# Side-chain preferences of a minibinder for a DUF4426 protein

The starting design is a 91-residue minibinder that lays a five-stranded sheet against the strands of its target, a DUF4426 domain-containing protein from Rhizobiaceae. All structures and effects on binding described here are computed rather than measured.

Target sequence: MRAVTTGLAILLLAASSPVHAAERLYCAAADEVLRLSIESDISASDKGKLVNFRGVVGIKDEKVPPAFRHLRFDTPVLAQQSMNDQELRLQLSSHLQDKQLVGSFELTIFVTSTRKNERFQGNYDIRISTSPDNKTPRDIVLSHGASVVCDLH

Starting design: MSLKEKAKKQSKEVLKLLGFNDVTLLEPDYLEFDEEDDTLIVYIFDVKDYDDYNITITLFRRPSADEVVFLVLLTDKETGEQELKVVRIPK

Predicted complex (target, then binder):
């Protein structure tokens, strides 16, 4: 019975958002491997440029060292971005370090317009590699891709 | 009340506003980011055992902002289809 009352009301609330030039971007993913959440402003003056970009990822995969399971990222980590009416691409890249443990974090988001309330749907791809120190070659400890949703507001 | 308790209470209020009543929130992930001039506080809650959906609600809270932003990700358990809802409420 509960499913009957909730889906329609929620869709109506989401659908009431104005369709106009967007000021903010939100993205989210949740699956068996991780939780991803992104928030960013969109510059009015530098068309399509993300400013005050920030996000978090909580990783549930035990192959990732505990020190790298809760990552935060902001504008400096955003290596590439492109956005238009049809698609959004983000590429994040960062060095990871906790004491002697080193690694790298790569996250790519590619979503395309669903033609519905400024919603974009697609996939993320995450890769984390680590090494016990600066001298040992890095091993990939996570390589995963799954669904992600983005909205413009 | 504690910040975590307030986050939990507000998250339940947002979910109720969206039509999800009587939810149980699992223990959250908590992240704090110190930036030079501000702090971003994030809580990520999964909802325990809800009918047709897997539900994750994330809040973004800043001392400098007037509002708390909630991202509610709904995933249909059978089809895998997803929907993102964004709700802002006053601090």

The binder's first strand lies along target Val56, His70 and Arg72, its middle strands meet target Arg35, Ser37 and Arg54, and its last two cover target Tyr26 to Ala30 and Val149. Each mutant edits the reference, the best binder so far, and is compared with it. Edits carry forward only when a mutant becomes the reference.

## 1. Leu73 to Ser

Binder Leu73, in the fourth strand, rests on target Ala28, Ala29 and Ala30. Once it becomes serine, the binder is predicted to grip more loosely than the reference. Ser73 hydrogen-bonds to the Ala30 backbone and the pose shifts, suggesting that a polar contact poorly replaces nonpolar cover here.

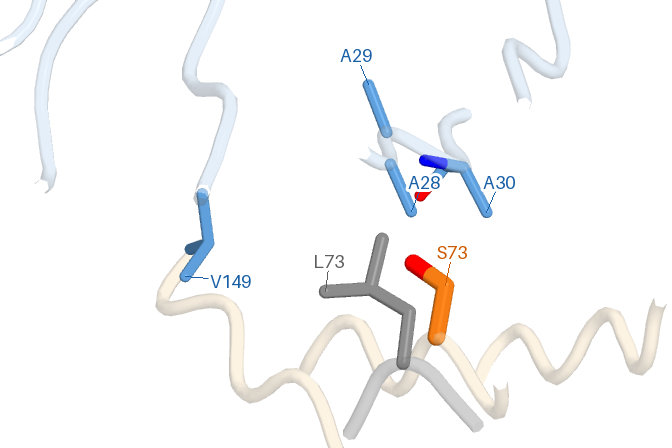
Leu73 to Ser, with the old side chain gray, the new one orange, and target Ala28, Ala29, Ala30 and Val149 blue. Only one of the repeated predictions is pictured each time, with dashes for its possible hydrogen bonds; the discussion ignores those that don't recur across predictions.

## 2. Leu84 to Pro

In the fifth strand, binder Leu84 touches target Tyr26, Cys27, Ala28 and Val149. The proline edit seems to hurt predicted binding badly. Of these partners only Val149 remains, and the binder shifts. Proline lacks a backbone amide hydrogen and probably distorts the strand as well as losing packing.

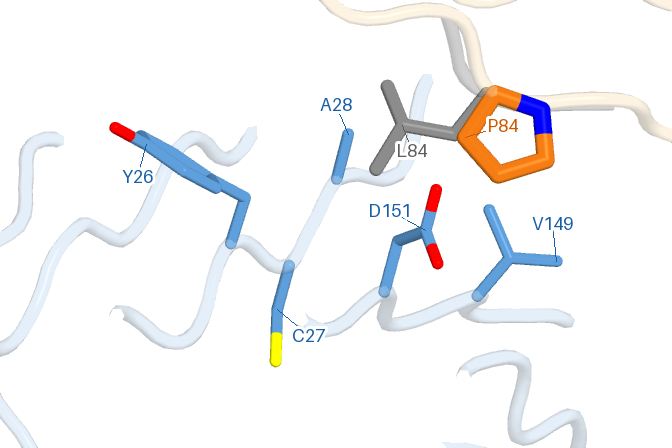
Leu84 to Pro beside target Tyr26, Cys27, Ala28 and Val149.

## 3. Phe20 to Leu

Binder Phe20 occupies a loop with no lasting target contact. The leucine mutant is computed to bind about as tightly as the reference. Leu20 also finds no steady partner, which likely explains the indifference.

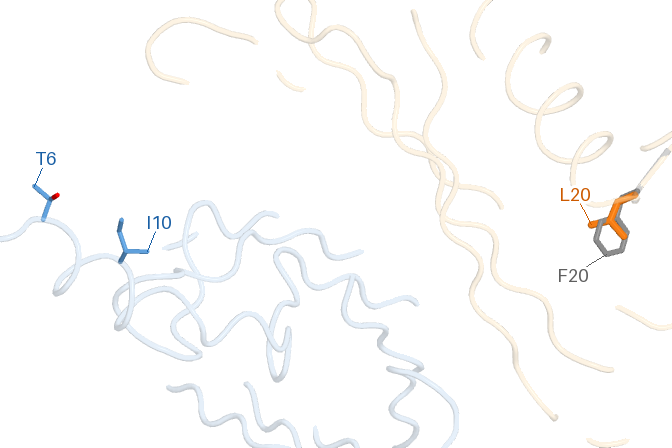
Phe20 to Leu, shown with target Thr6 and Ile10.

## 4. Gln82 to Ile

Binder Gln82, in the fifth strand, lies against target Val149. With isoleucine there, the expected grip is about the same. Ile82 additionally reaches target Ser147 and Val148, so broader contact need not bring an advantage.

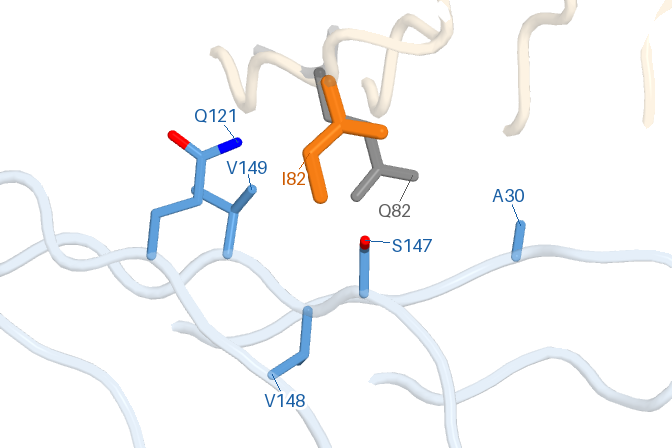
Gln82 to Ile beside target Ser147, Val148 and Val149.

## 5. Arg88 to Leu

Further along that strand, binder Arg88 hydrogen-bonds to target Tyr26 but sits near the positive target Arg24. The leucine edit is predicted to help, and this mutant becomes the reference. Leu88 has no persistent partner, so relief of charge repulsion plausibly outweighs the lost hydrogen bond. Elsewhere, binder Asp29 gains a salt bridge to target Arg35.

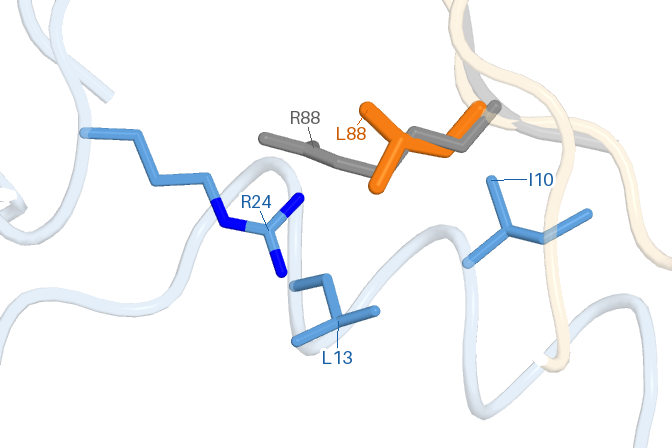
Arg88 to Leu, with the old binder overlaid on the new pose and target Ile10, Leu13 and Arg24 drawn.

## 6. Pro90 to Gln

Binder Pro90, near the chain's end, does not consistently touch the target. The sequence containing glutamine binds with essentially unchanged predicted tightness. Gln90 is similarly unengaged, and the position appears peripheral.

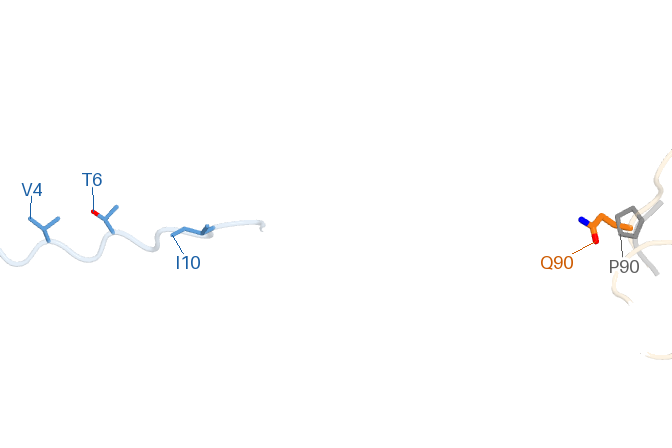
Pro90 to Gln, shown with target Val4, Thr6 and Ile10.

## 7. Leu73 to Phe

Binder Leu73 now covers target Val149 as well as Ala28 to Ala30. Once phenylalanine replaces it, the modelled grip roughly matches the reference. The ring covers the same residues, apparently supplying equivalent nonpolar surface.

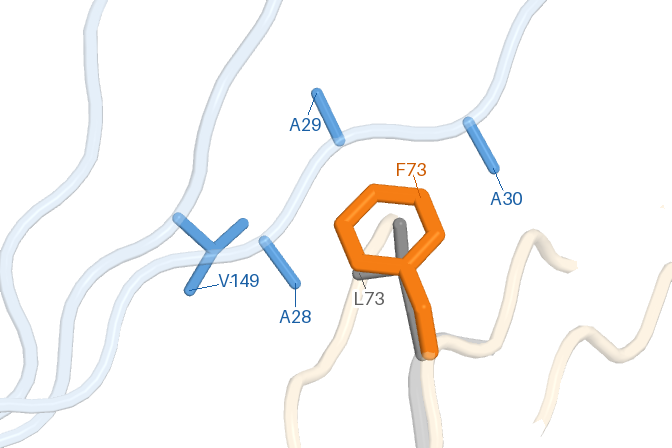
Leu73 to Phe against target Ala28, Ala29, Ala30 and Val149.

## 8. Glu35 to Phe and Ala65 to Ser

Binder Glu35, in the first strand, forms a salt bridge with target Arg54, while binder Ala65 lies in a loop without a regular partner. Together the edits seem to do little to predicted binding. Phe35 leans on target Arg54 and Asp74, perhaps offsetting the lost charge pair, and Ser65 stays uninvolved.

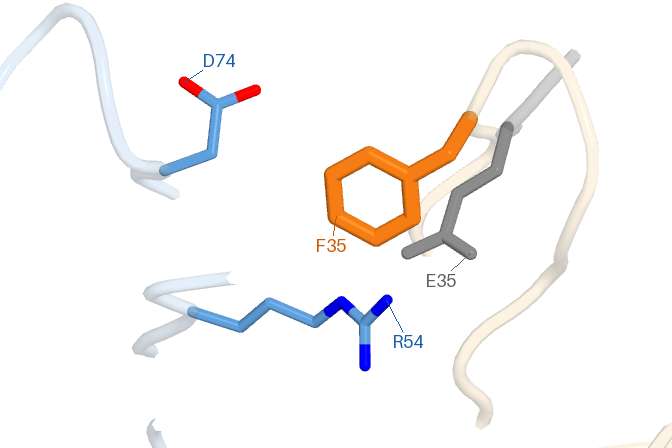
Glu35 to Phe beside target Arg54 and Asp74.

## 9. Asp29 to Phe and Glu83 to Ser

Binder Asp29, in the first strand, pairs with target Arg35 and hydrogen-bonds to target His70; binder Glu83, in the fifth, pairs with target Arg119. The sequence containing both edits is predicted to bind more tightly and becomes the reference. Phe29 spreads over target Arg35, Gly58, Lys60 and His70, whereas Ser83 disengages. A ring may suit the space above the glycine and the hydrocarbon stems of its charged neighbours, but this comparison cannot credit either edit alone.

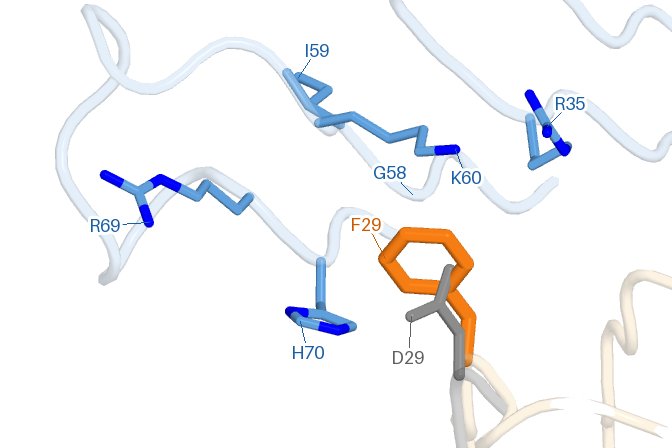
Asp29 to Phe among target Arg35, Gly58, Lys60 and His70.

## 10. Asp46 to Tyr

Binder Asp46, in the second strand, makes a salt bridge with target Arg35. Once it becomes tyrosine, the binder is expected to grip far more loosely. Tyr46 still touches Arg35 but cannot balance its charge, the likely source of the penalty.

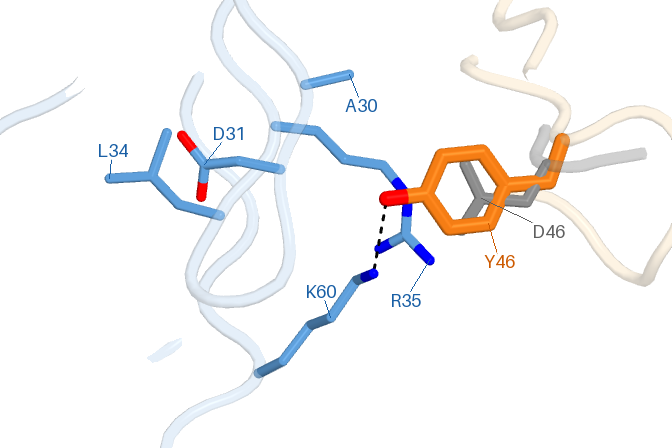
Asp46 to Tyr near target Arg35 and Lys60.

## 11. Phe29 to Asn and Phe60 to Tyr

Binder Phe29 covers the patch around target Gly58, and binder Phe60, in the third strand, covers target Ser37, Ile38 and Glu39. The paired edits are predicted to hurt. Asn29 touches target Arg35 and bonds to the target His70 backbone, while Tyr60 hydrogen-bonds to Ser37. Binder Leu31 loses packing and binder Glu32 loses its backbone bond to target Arg72. Either edit could be responsible.

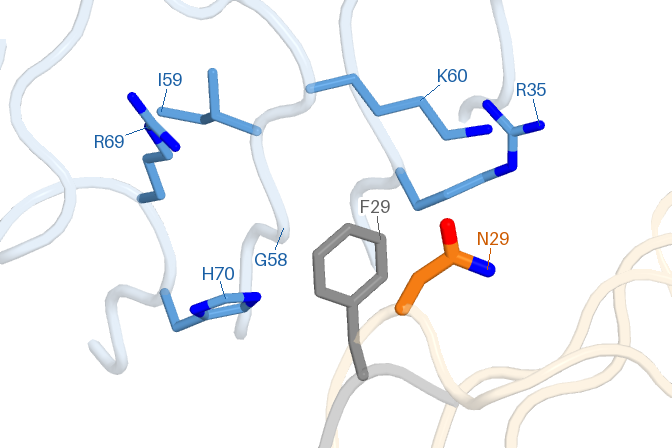
Phe29 to Asn, one of the paired edits, with target Arg35, Gly58, Lys60 and His70.

## 12. Leu84 to Phe

Binder Leu84 currently contacts target Ala28, Val149 and Cys150. The phenylalanine mutant binds with much the same computed tightness. Phe84 adds target Tyr26, Cys27 and Asp151 and a backbone bond to target Arg119, but leucine apparently provides enough packing already.

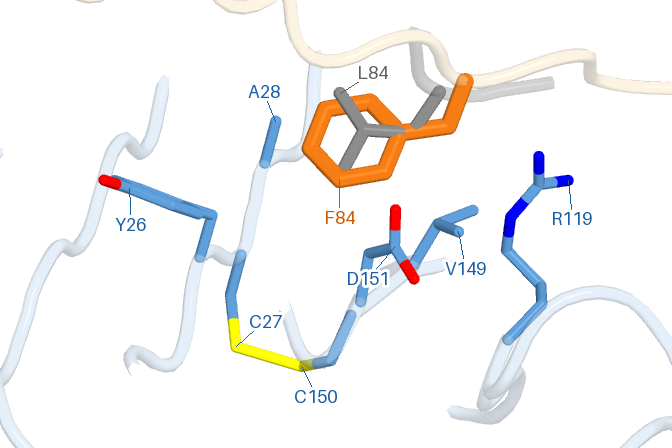
Leu84 to Phe among target Tyr26 to Ala28, Arg119, and Val149 to Asp151.

## 13. Glu35 to Tyr and Thr56 to Asp

Binder Glu35 pairs with target Arg54, and binder Thr56, in the third strand, only grazes target Ala30 and Arg35. Once both edits are made, the predicted grip is far looser. Tyr35 lies on target Arg54 and Asp74, while Asp56 touches Ala30 and forms a salt bridge with Arg35. These contacts do not explain the loss. Earlier tolerance of Phe35 casts suspicion on Asp56, though neither edit is isolated.

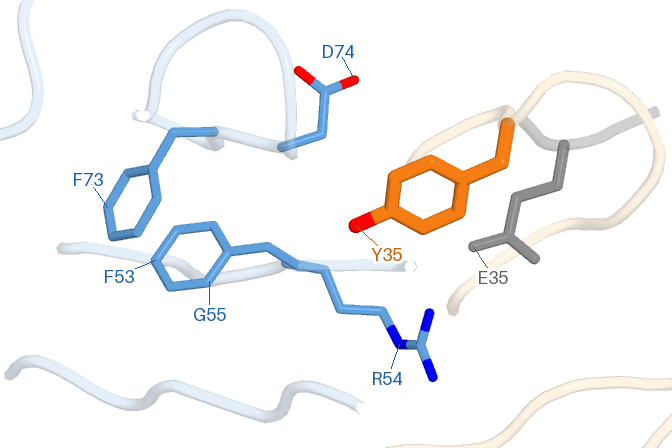
Glu35 to Tyr beside target Arg54 and Asp74.

## 14. Leu73 to Ile and Thr75 to Ser

Binder Leu73 spans the target's alanine patch and Val149; its strand neighbour Thr75 has no stable contact. The edits seem to hurt modelled binding. Ile73 keeps the alanines but loses Val149, and Ser75 just brushes target Ala30. Isoleucine's branching near the backbone may fit less well, although Ser75 could also contribute.

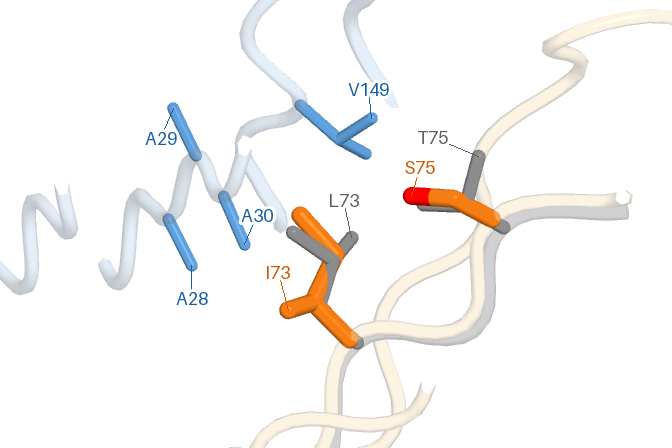
Leu73 to Ile and Thr75 to Ser, with target Ala28 to Ala30 and Val149.

## 15. Phe29 to Asn

Binder Phe29, resting on target Arg35, Gly58, Lys60 and His70, is now edited alone. The sequence containing asparagine is predicted to bind about as tightly as the reference. Asn29 again bonds to the His70 backbone, and binder Tyr30 takes over contacts from binder Leu31, possibly compensating. This implicates Tyr60 in the loss in mutant 11, at least alongside Asn29.

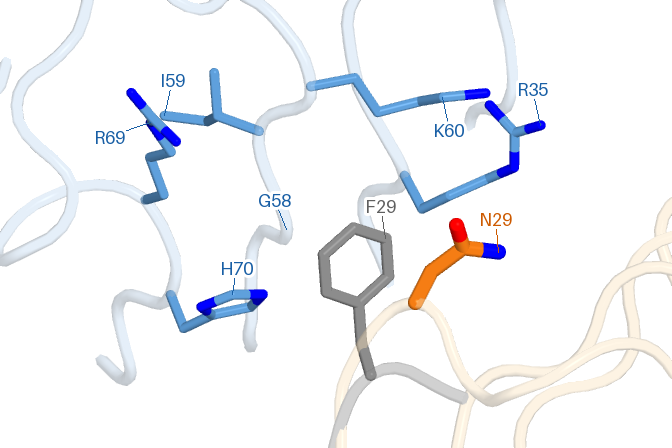
Phe29 to Asn among target Arg35, Gly58, Lys60 and His70.

## 16. Phe60 to Arg

Binder Phe60 lies across target Ser37 to Glu39. Once it becomes arginine, the expected grip is about unchanged. Arg60 forms a salt bridge with Glu39 and hydrogen bonds to Ser37 and the target Arg54 backbone, while binder Thr58 releases Ser37. Gains and losses may cancel.

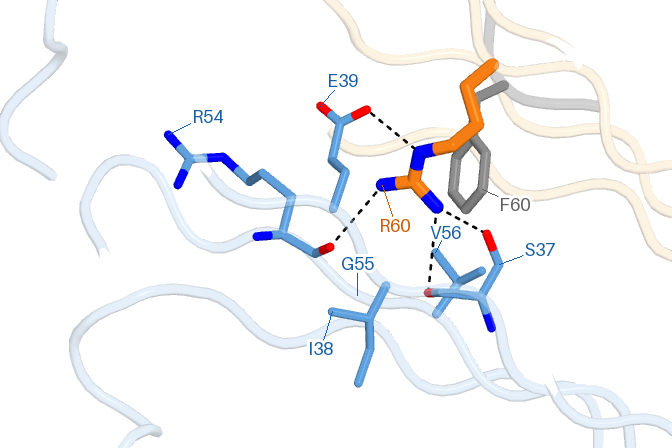
Phe60 to Arg beside target Ser37, Glu39 and Arg54.

## 17. Leu31 to Phe

Binder Leu31, in the first strand, touches target Val56, His70 and Leu71. The phenylalanine edit is predicted to help, making this mutant the reference. Phe31 retains those partners and adds target Val57 and Arg72, probably filling the surface more completely. Binder Asp46 also gains a salt bridge to target Lys60.

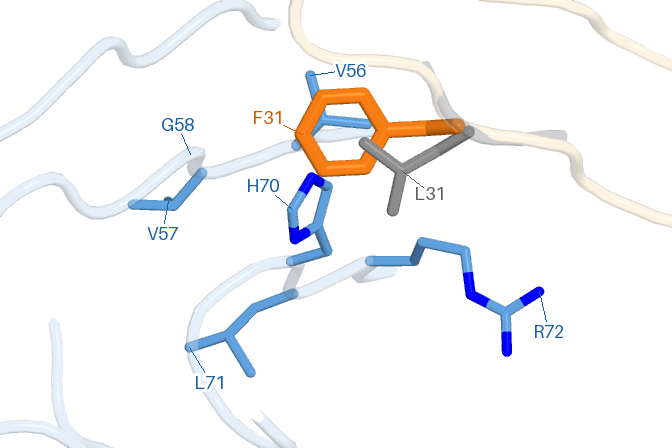
Leu31 to Phe against target Val56, Val57, His70, Leu71 and Arg72.

## The best design and what the target favors

The best design carries Arg88 to Leu, Asp29 to Phe, Glu83 to Ser and Leu31 to Phe. Its predicted binding is far better than that of the starting design, and its interface is modelled with confidence.

Final design: MSLKEKAKKQSKEVLKLLGFNDVTLLEPFYFEFDEEDDTLIVYIFDVKDYDDYNITITLFRRPSADEVVFLVLLTDKETGEQSLKVVLIPK

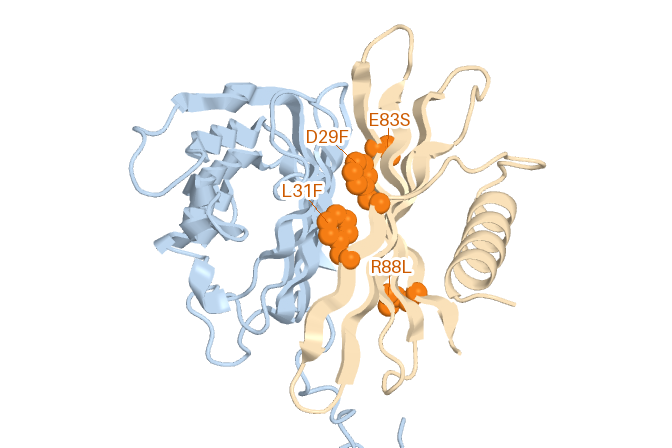
The final complex, with the target pale blue, the binder pale orange and side chains that differ from the start as orange spheres.

The predictions favor nonpolar packing on both sides of the binder's sheet. Phenylalanine is preferred at binder position 31, over target Val56 and His70, while leucine or phenylalanine serves at 73 and 84, near the target's alanine patch and Val149. Charge also appears important: binder Asp46 suits target Arg35, and uncharged leucine at 88 fares better than arginine near target Arg24. Other binder positions are more permissive, with 29 accepting phenylalanine or asparagine, 35 glutamate or phenylalanine, and 60 phenylalanine or arginine.

The predictions disfavor serine at binder position 73 and, strongly, proline at 84 or tyrosine at 46. They also argue against Tyr60 with Asn29, Ile73 with Ser75, and especially Tyr35 with Asp56, penalties seen only in those pairs.